The target is Hfq, a bacterial RNA-binding protein. Its binding site here is a stretch of β-strands and adjoining loops, which the binder, an antibody Fv, meets with both its heavy chain (HC) and its light chain (LC).

Target sequence: MAERSQNLQDLFLNSVRKQKISLTIFLINGVKLTGIVTSFDNFCVLLRRDGHSQLVYKHAISTIMPSQPVQMFEGEEA

Starting design: VH: QITLKESGPTLVKPTQTLTLTCTVSGFSVTSYGVHWIRQPPGKALEWLGVIYPLNDLAYNAAFMSRLTITKDNSKNQVVLTMNNMDPVDTATYYCAREDHDYGGLDYWGQGTLVTVSS VL: DIQMTQSPSSLSASVGDRVTITCKASQDISDKLAWYQQKPGKAPKLLIYDASKRATGVPDRFSGSGYGTDFTFTISSLQPEDIATYFCQQILGIRTTFGQGTKLEIK

Folding the sequences together gives this model.
Amino acid sequence: MAERSQNLQDLFLNSVRKQKISLTIFLINGVKLTGIVTSFDNFCVLLRRDGHSQLVYKHAISTIMPSQPVQMFEGEEA
Amino acid sequence: QITLKESGPTLVKPTQTLTLTCTVSGFSVTSYGVHWIRQPPGKALEWLGVIYPLNDLAYNAAFMSRLTITKDNSKNQVVLTMNNMDPVDTATYYCAREDHDYGGLDYWGQGTLVTVSS
Amino acid sequence: DIQMTQSPSSLSASVGDRVTITCKASQDISDKLAWYQQKPGKAPKLLIYDASKRATGVPDRFSGSGYGTDFTFTISSLQPEDIATYFCQQILGIRTTFGQGTKLEIK
Repeated sequence: MAERSQNLQDLFLNSVRKQKISLTIFLINGVKLTGIVTSFDNFCVLLRRDGHSQLVYKHAISTIMPSQPVQMFEGEEA
Repeated sequence: QITLKESGPTLVKPTQTLTLTCTVSGFSVTSYGVHWIRQPPGKALEWLGVIYPLNDLAYNAAFMSRLTITKDNSKNQVVLTMNNMDPVDTATYYCAREDHDYGGLDYWGQGTLVTVSS
Repeated sequence: DIQMTQSPSSLSASVGDRVTITCKASQDISDKLAWYQQKPGKAPKLLIYDASKRATGVPDRFSGSGYGTDFTFTISSLQPEDIATYFCQQILGIRTTFGQGTKLEIK
């Protein structure tokens, strides 16, 4: 609980995951990926598109662009 | 309801700077990437560059030394600036929206023909 | 940058014919390929995205297939209104690129 409330990255990733917001993820190598975050941990983001999942390493990510405004929820809200 | 419209001069002299404005309606430049593409008469499409909502930019390497793309979020506009125009730059210039679910250019402006001659 | 090589550069076919156009990518782009139709004097129109999915309102005679580097666009039964130039585009890279186009004429 306290760990989540203090981590901006986790707050953002949880918000887009709960809201099922489609993302464009820009990678540092000049590739872009699209999909919905289904899970993440300290090192990786699991991105789903067209029934397939990709494991994306956070260190390869430059920017995450949501398809719509993200409501940032603090704490444990449903 | 979704529209893009290119505006600016239709005739430019060699060495001059071209400035074109893409005015969009029905969506926000804060939510969608906007591309510039050109097409010389009777020739293939040439991608020029893109600006994304968070101001990430990319340019075609062949043009990047003389090409600048900016946007004005409050006016819902994307601006193309191209320095040192030459007659070979004569083309129809398009702006187009990138769909962020599918990745293609789903809406295009009608295009504007820019002629570069003395 | 990823290069797209499109073939043929032009073709003529009769109404009712099956038409096939190909694109080759210089590197693996998975399914991140789009096809466009451009009628004379008009802006391009998106027909196919993600290699094989039809955009809204596109007739089912238009189809696409492929994965990786080799892609095919097909018109199953050519209609008179299909006179156009067709372009492919790789949409994997931020620096997107177009094929050189295929001009389609009706005999």

All structures and binding outcomes described here come from computation, not experiment. Numbering runs sequentially along each chain rather than following an antibody scheme.

At the start, HC Y52 and LC I94 rest against target F26, while HC Y52 and P53 cover target M65. LC L92 and I94 form backbone hydrogen bonds with target K32 and G30, respectively. Salt bridges join HC E98 to target K32, LC D31 and D50 to target R49, and LC K53 to target D50. Each candidate is built from and compared with the best design so far, called the baseline.

Following HC D56G, the complex shows greatly impaired predicted binding. The aspartate, in CDR-H2, only grazes target F26 and T63, yet with glycine there the antibody cannot be placed reliably on the target. Such light contacts do not explain the loss, though glycine may make the loop too flexible. The starting design remains the baseline.

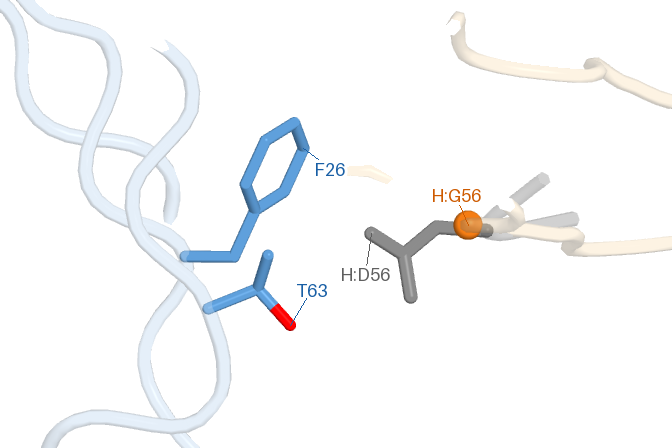
HC D56G beside target F26 and T63, with the old side chain in gray, the new residue in orange and target residues in blue. In every panel, a dashed line is a polar contact in that particular model; the text goes by what most predictions agree on, which may be fewer bonds.

For the HC L54G variant, we'd expect binding on par with the baseline's. This CDR-H2 leucine brushes target T63 and I64, and glycine makes no lasting contact. Elsewhere, target R49 loses its salt bridge with LC D31 and gains a hydrogen bond to the HC D101 backbone. The leucine appears to contribute little, and the change is not kept.

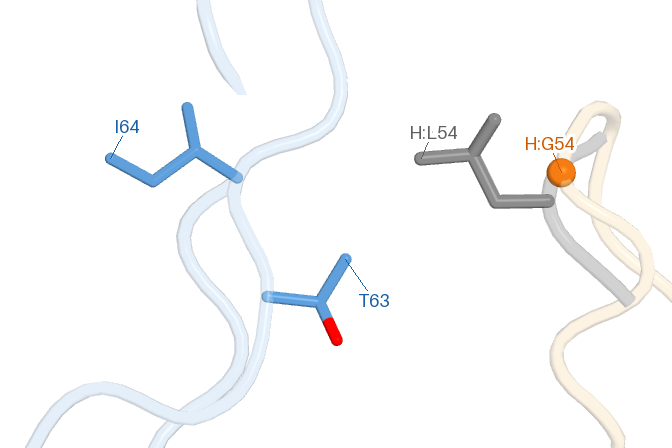
HC L54G beside target T63 and I64.

The predicted effect of LC K32Y is favorable for binding. The CDR-L1 lysine holds a positive charge close to target R49, itself positive. Tyrosine instead lies against target L33 and R49 and hydrogen-bonds to target Q54 and the backbone of target T34. Further contacts form between LC K53 and target D50, LC Y67 and target H52, and the LC I91 backbone and target K32. Replacing repulsion with a neutral ring that can both pack and hydrogen-bond probably explains the gain. This candidate becomes the baseline.

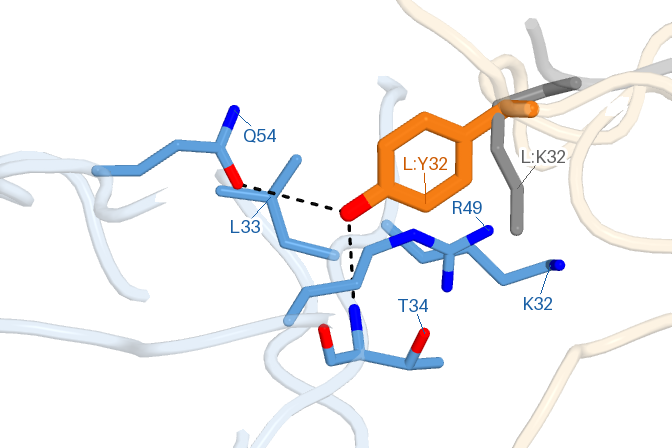
LC K32Y with target K32, L33, T34, R49 and Q54.

Following HC L54D/D101L, the modelled complex shows impaired binding. In CDR-H3, leucine preserves the backbone hydrogen bond to target T34 but cannot replace the aspartate's bond to target S22. The new HC D54 scarcely reaches target T63, and LC I91 loses its backbone bond to target K32. The missing polar contacts may be responsible, but the two changes cannot be separated. Neither is kept.

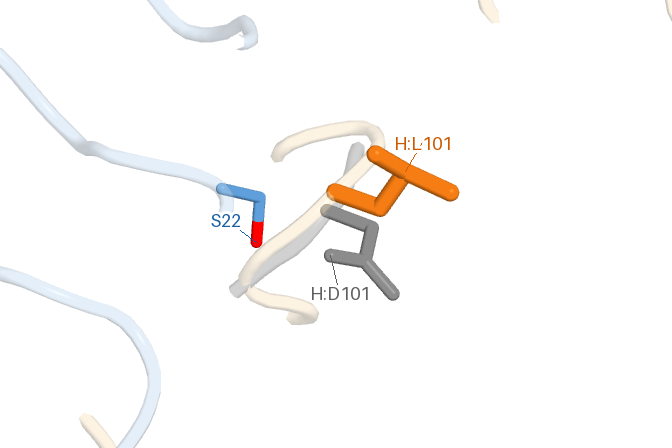
HC D101L beside target S22.

For HC D56I/H100D, we'd expect about the same binding as the baseline's. Isoleucine settles against target F26 and T63, more contact than HC D56 makes. In CDR-H3, the new aspartate still touches target S67 but lacks the histidine's hydrogen bond to that residue's backbone. A gain and a loss may cancel, or both may be small. The baseline stands.

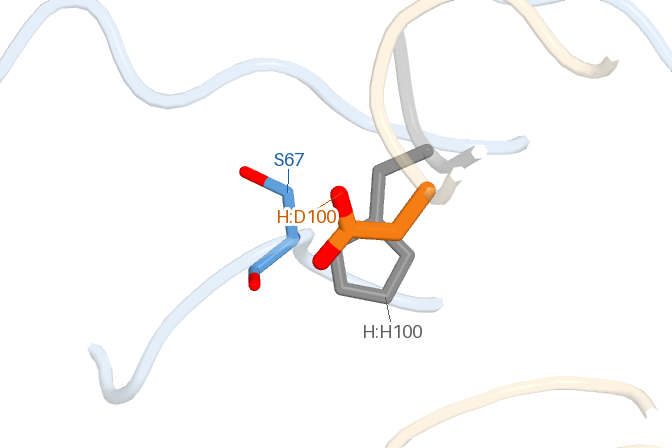
HC H100D beside target S67.

The computed effect of LC D31W/Y32V is strongly unfavorable. Tryptophan reaches target H52 and Q54 but gives up the salt bridge with target R49. Valine, short and without a hydroxyl, only skims that arginine and loses the tyrosine's packing and hydrogen bonds. The new tryptophan contacts apparently cannot compensate for loosening the hold of CDR-L1 around target R49, and the candidate is dropped.

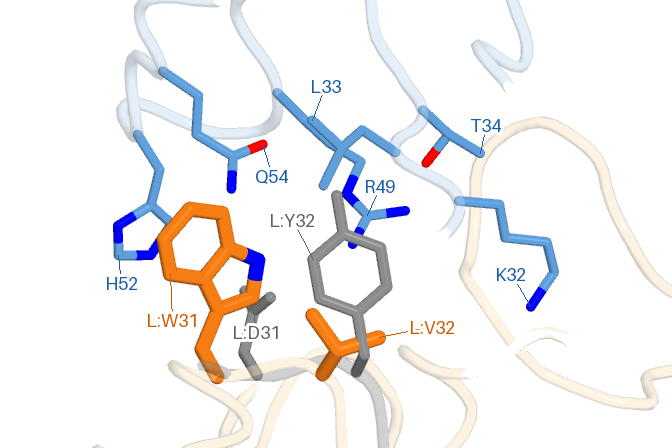
LC D31W/Y32V with target L33, T34, R49, H52 and Q54.

Following HC G103Q/LC I94W, predicted binding is impaired. Glutamine in CDR-H3 adds hydrogen bonds to target K32 and T34. Tryptophan in CDR-L3 retains the isoleucine's contacts and adds a bond to the backbone of target V31. However, the bonds from HC D101 to target T34 and from LC Y32 to target Q54 disappear. The contacts alone do not explain the result; crowding by the indole or the cost of burying a polar amide might. Neither change is kept.

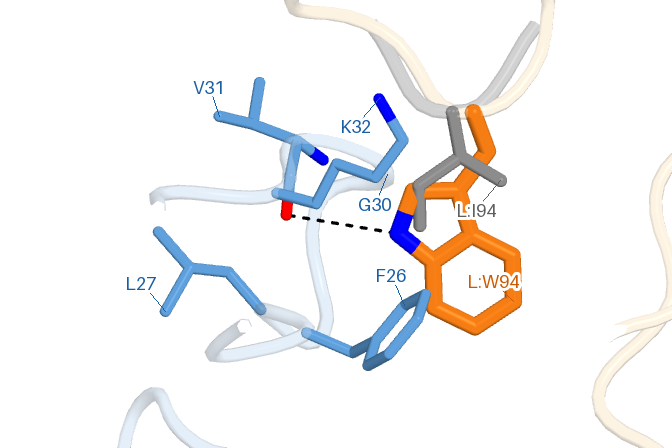
LC I94W with target F26, L27, G30, V31 and K32.

For the LC Y32K/I94L variant, we'd expect far weaker binding than the baseline's. No dependable bound arrangement emerges, so the new contacts are unknown. Lysine presumably restores the repulsion with target R49, while leucine, branched differently from isoleucine, may fit less well against target F26 and V31. Their shares of the loss are unclear, and the baseline is unchanged.

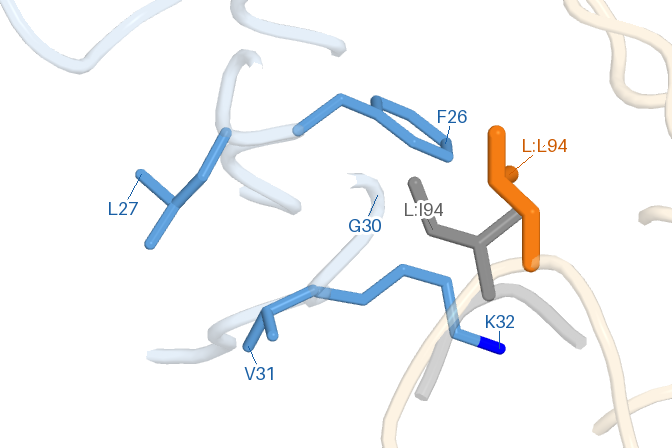
LC I94L with target F26, L27, G30, V31 and K32.

The predicted effect of LC I91V/I94E is strongly unfavorable. In the baseline, the LC I91 backbone bonds to target K32, and LC I94 lies across target F26, G30, V31 and K32. The candidate cannot be positioned with confidence. A plausible cause is the glutamate, whose charge would be costly to bury on this largely nonpolar patch, although the pair does not isolate it. The candidate is set aside.

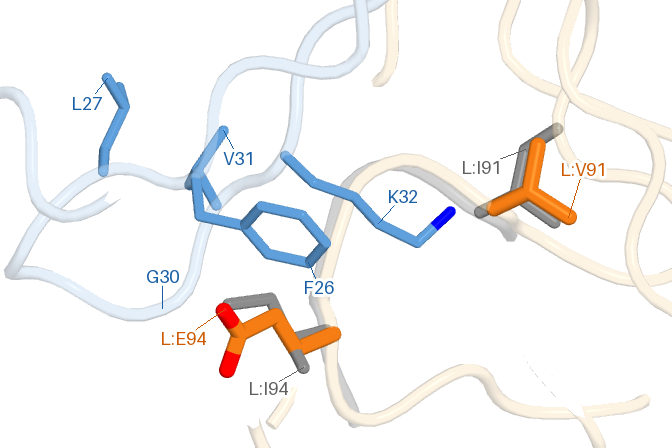
LC I91V/I94E with target F26, L27, G30, V31 and K32.

Following HC Y52L, the modelled complex shows impaired binding. The CDR-H2 tyrosine spans target F26, K32 and M65, whereas leucine reaches only the phenylalanine. HC D101 also loses its backbone bond to target T34, and LC I94 its contact with target V31. Hydrophobicity alone seems insufficient here without the ring's length and breadth, so tyrosine stays.

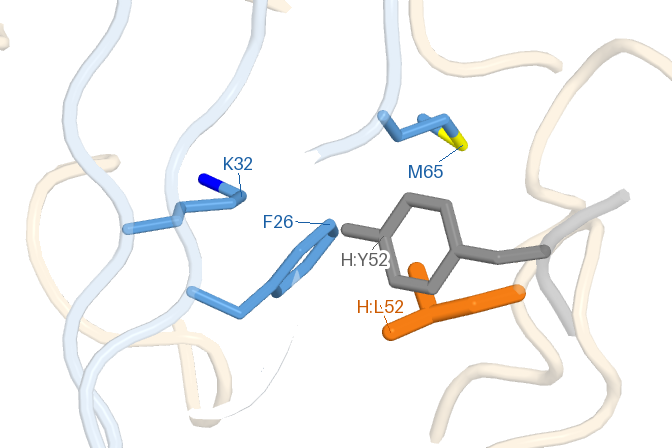
HC Y52L with target F26, K32 and M65.

For HC D56Q/G103F, we'd expect stronger binding than the baseline's. Where glycine hardly meets target K32, phenylalanine covers target T24, K32, L33 and T34. Glutamine leans on target F26, in place of the aspartate's faint contact with target T63. The backbone bond to target T34 passes from HC D101 to HC H100, while LC Y32 loses its bond to target Q54 and LC K53 its packing against target D50. Fuller coverage of the strands probably outweighs these losses, though neither change can be credited alone. Both enter the baseline.

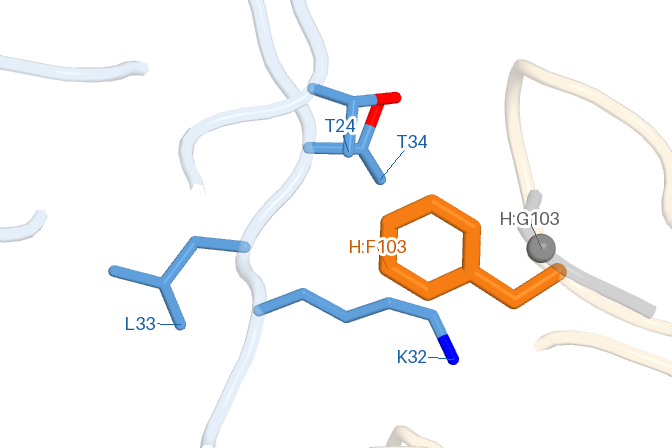
HC G103F with target T24, K32, L33 and T34.

The computed effect of LC I91V alone is favorable. Isoleucine and valine at this CDR-L3 position both make only marginal contact with target K32, so the contacts do not explain the gain. The result does point to glutamate as the liability in LC I91V/I94E, although that candidate had a different background. Valine is carried forward.

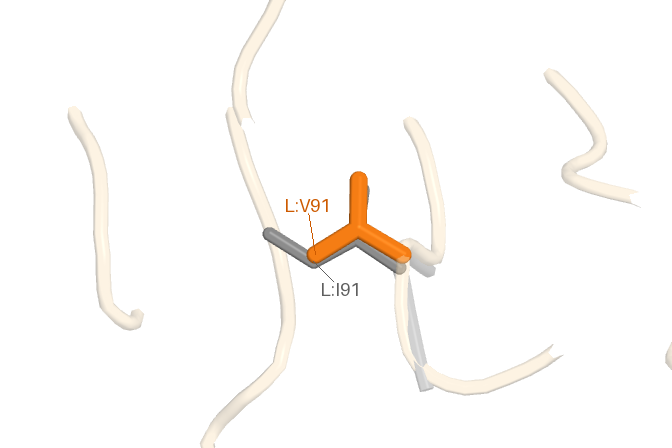
LC I91V, with no target residue near enough to be drawn.

Following LC V91D, predicted binding is impaired. Aspartate has the same glancing contact with target K32 as valine, so again the interface offers no explanation. A charge may be poorly accommodated within the antibody's own loop packing. The baseline keeps valine.

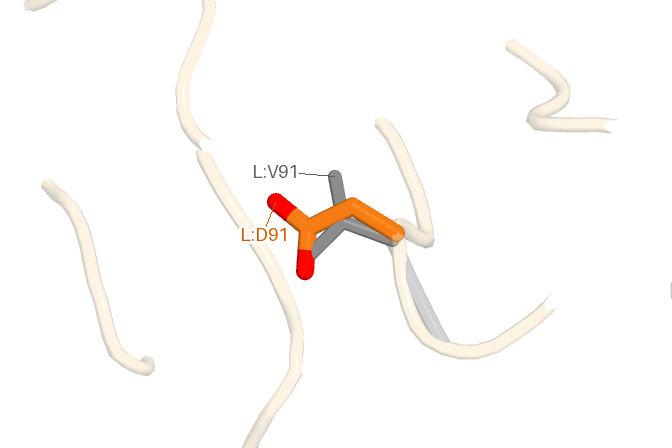
LC V91D, with no target residue near enough to be drawn.

For the LC D50G variant, we'd expect binding on par with the baseline's. This CDR-L2 aspartate attracts target R49 but sits near the like charge of target D50, and glycine removes both interactions. HC Y102 gains hydrogen bonds to those two target residues, while HC Y52 loses its contact with target M65 and HC D101 its bond to target S22. The exchanges appear to balance, and the change is not kept.

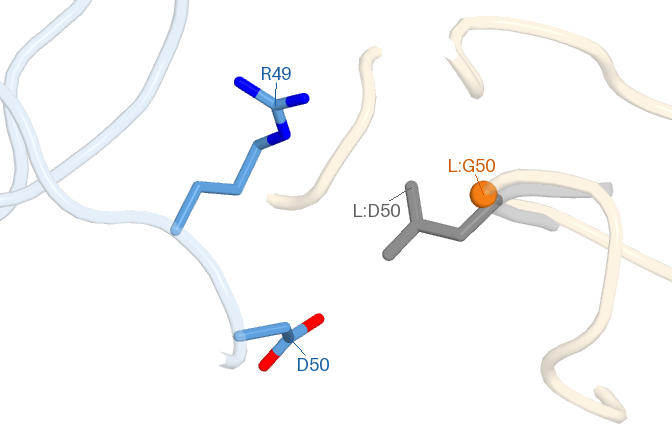
LC D50G with target R49 and D50.

The predicted effect of LC Y32W is unfavorable. Tryptophan presses against target T34 and R49 but lacks the tyrosine's contact with target L33 and its bond to the target T34 backbone. The salt bridge from LC D31 to target R49 and the bond from HC D101 to target S22 also vanish. The position seems to suit the size and hydroxyl of tyrosine more than aromatic bulk, and tyrosine is retained.

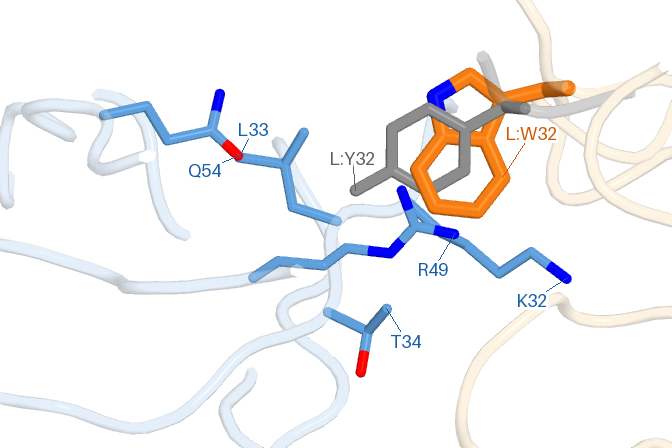
LC Y32W with target K32, L33, T34, R49 and Q54.

The best design overall combines HC D56Q/G103F with LC K32Y/I91V. It is predicted to bind far better than the start, and its interface is modelled with confidence.

Final design: VH: QITLKESGPTLVKPTQTLTLTCTVSGFSVTSYGVHWIRQPPGKALEWLGVIYPLNQLAYNAAFMSRLTITKDNSKNQVVLTMNNMDPVDTATYYCAREDHDYFGLDYWGQGTLVTVSS VL: DIQMTQSPSSLSASVGDRVTITCKASQDISDYLAWYQQKPGKAPKLLIYDASKRATGVPDRFSGSGYGTDFTFTISSLQPEDIATYFCQQVLGIRTTFGQGTKLEIK

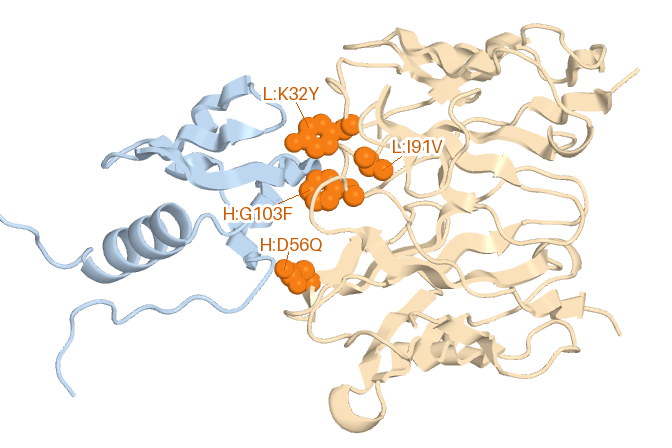
The whole final complex, with the target in pale blue, the binder in pale orange and the side chains that differ from the start as orange spheres.

Against this face of Hfq, the predictions favor aromatic and hydrophobic cover over the strands. Tyrosine at LC 32 fits between target L33 and R49 and bonds to the target backbone, tyrosine at HC 52 spans target F26 and M65, and isoleucine at LC 94 covers the patch around target F26 and V31. Phenylalanine at HC 103 and glutamine at HC 56 are favored as a pair, and small, nonpolar valine is preferred at LC 91. The best design also preserves its polar anchors: the backbone bonds of LC L92 and I94, and the links from HC E98 to target K32, LC D31 to target R49 and HC D101 to target S22. HC 54 and LC 50 appear more tolerant, since each accepts glycine.

The predictions disfavor lysine or tryptophan at LC 32, leucine at HC 52, glycine at HC 56 and aspartate at LC 91. Every candidate that replaces LC I94 also fares worse, although each carries a second change. Added bulk or extra hydrogen bonds are not enough in themselves: the favored side chains match the local shape and charge of the target.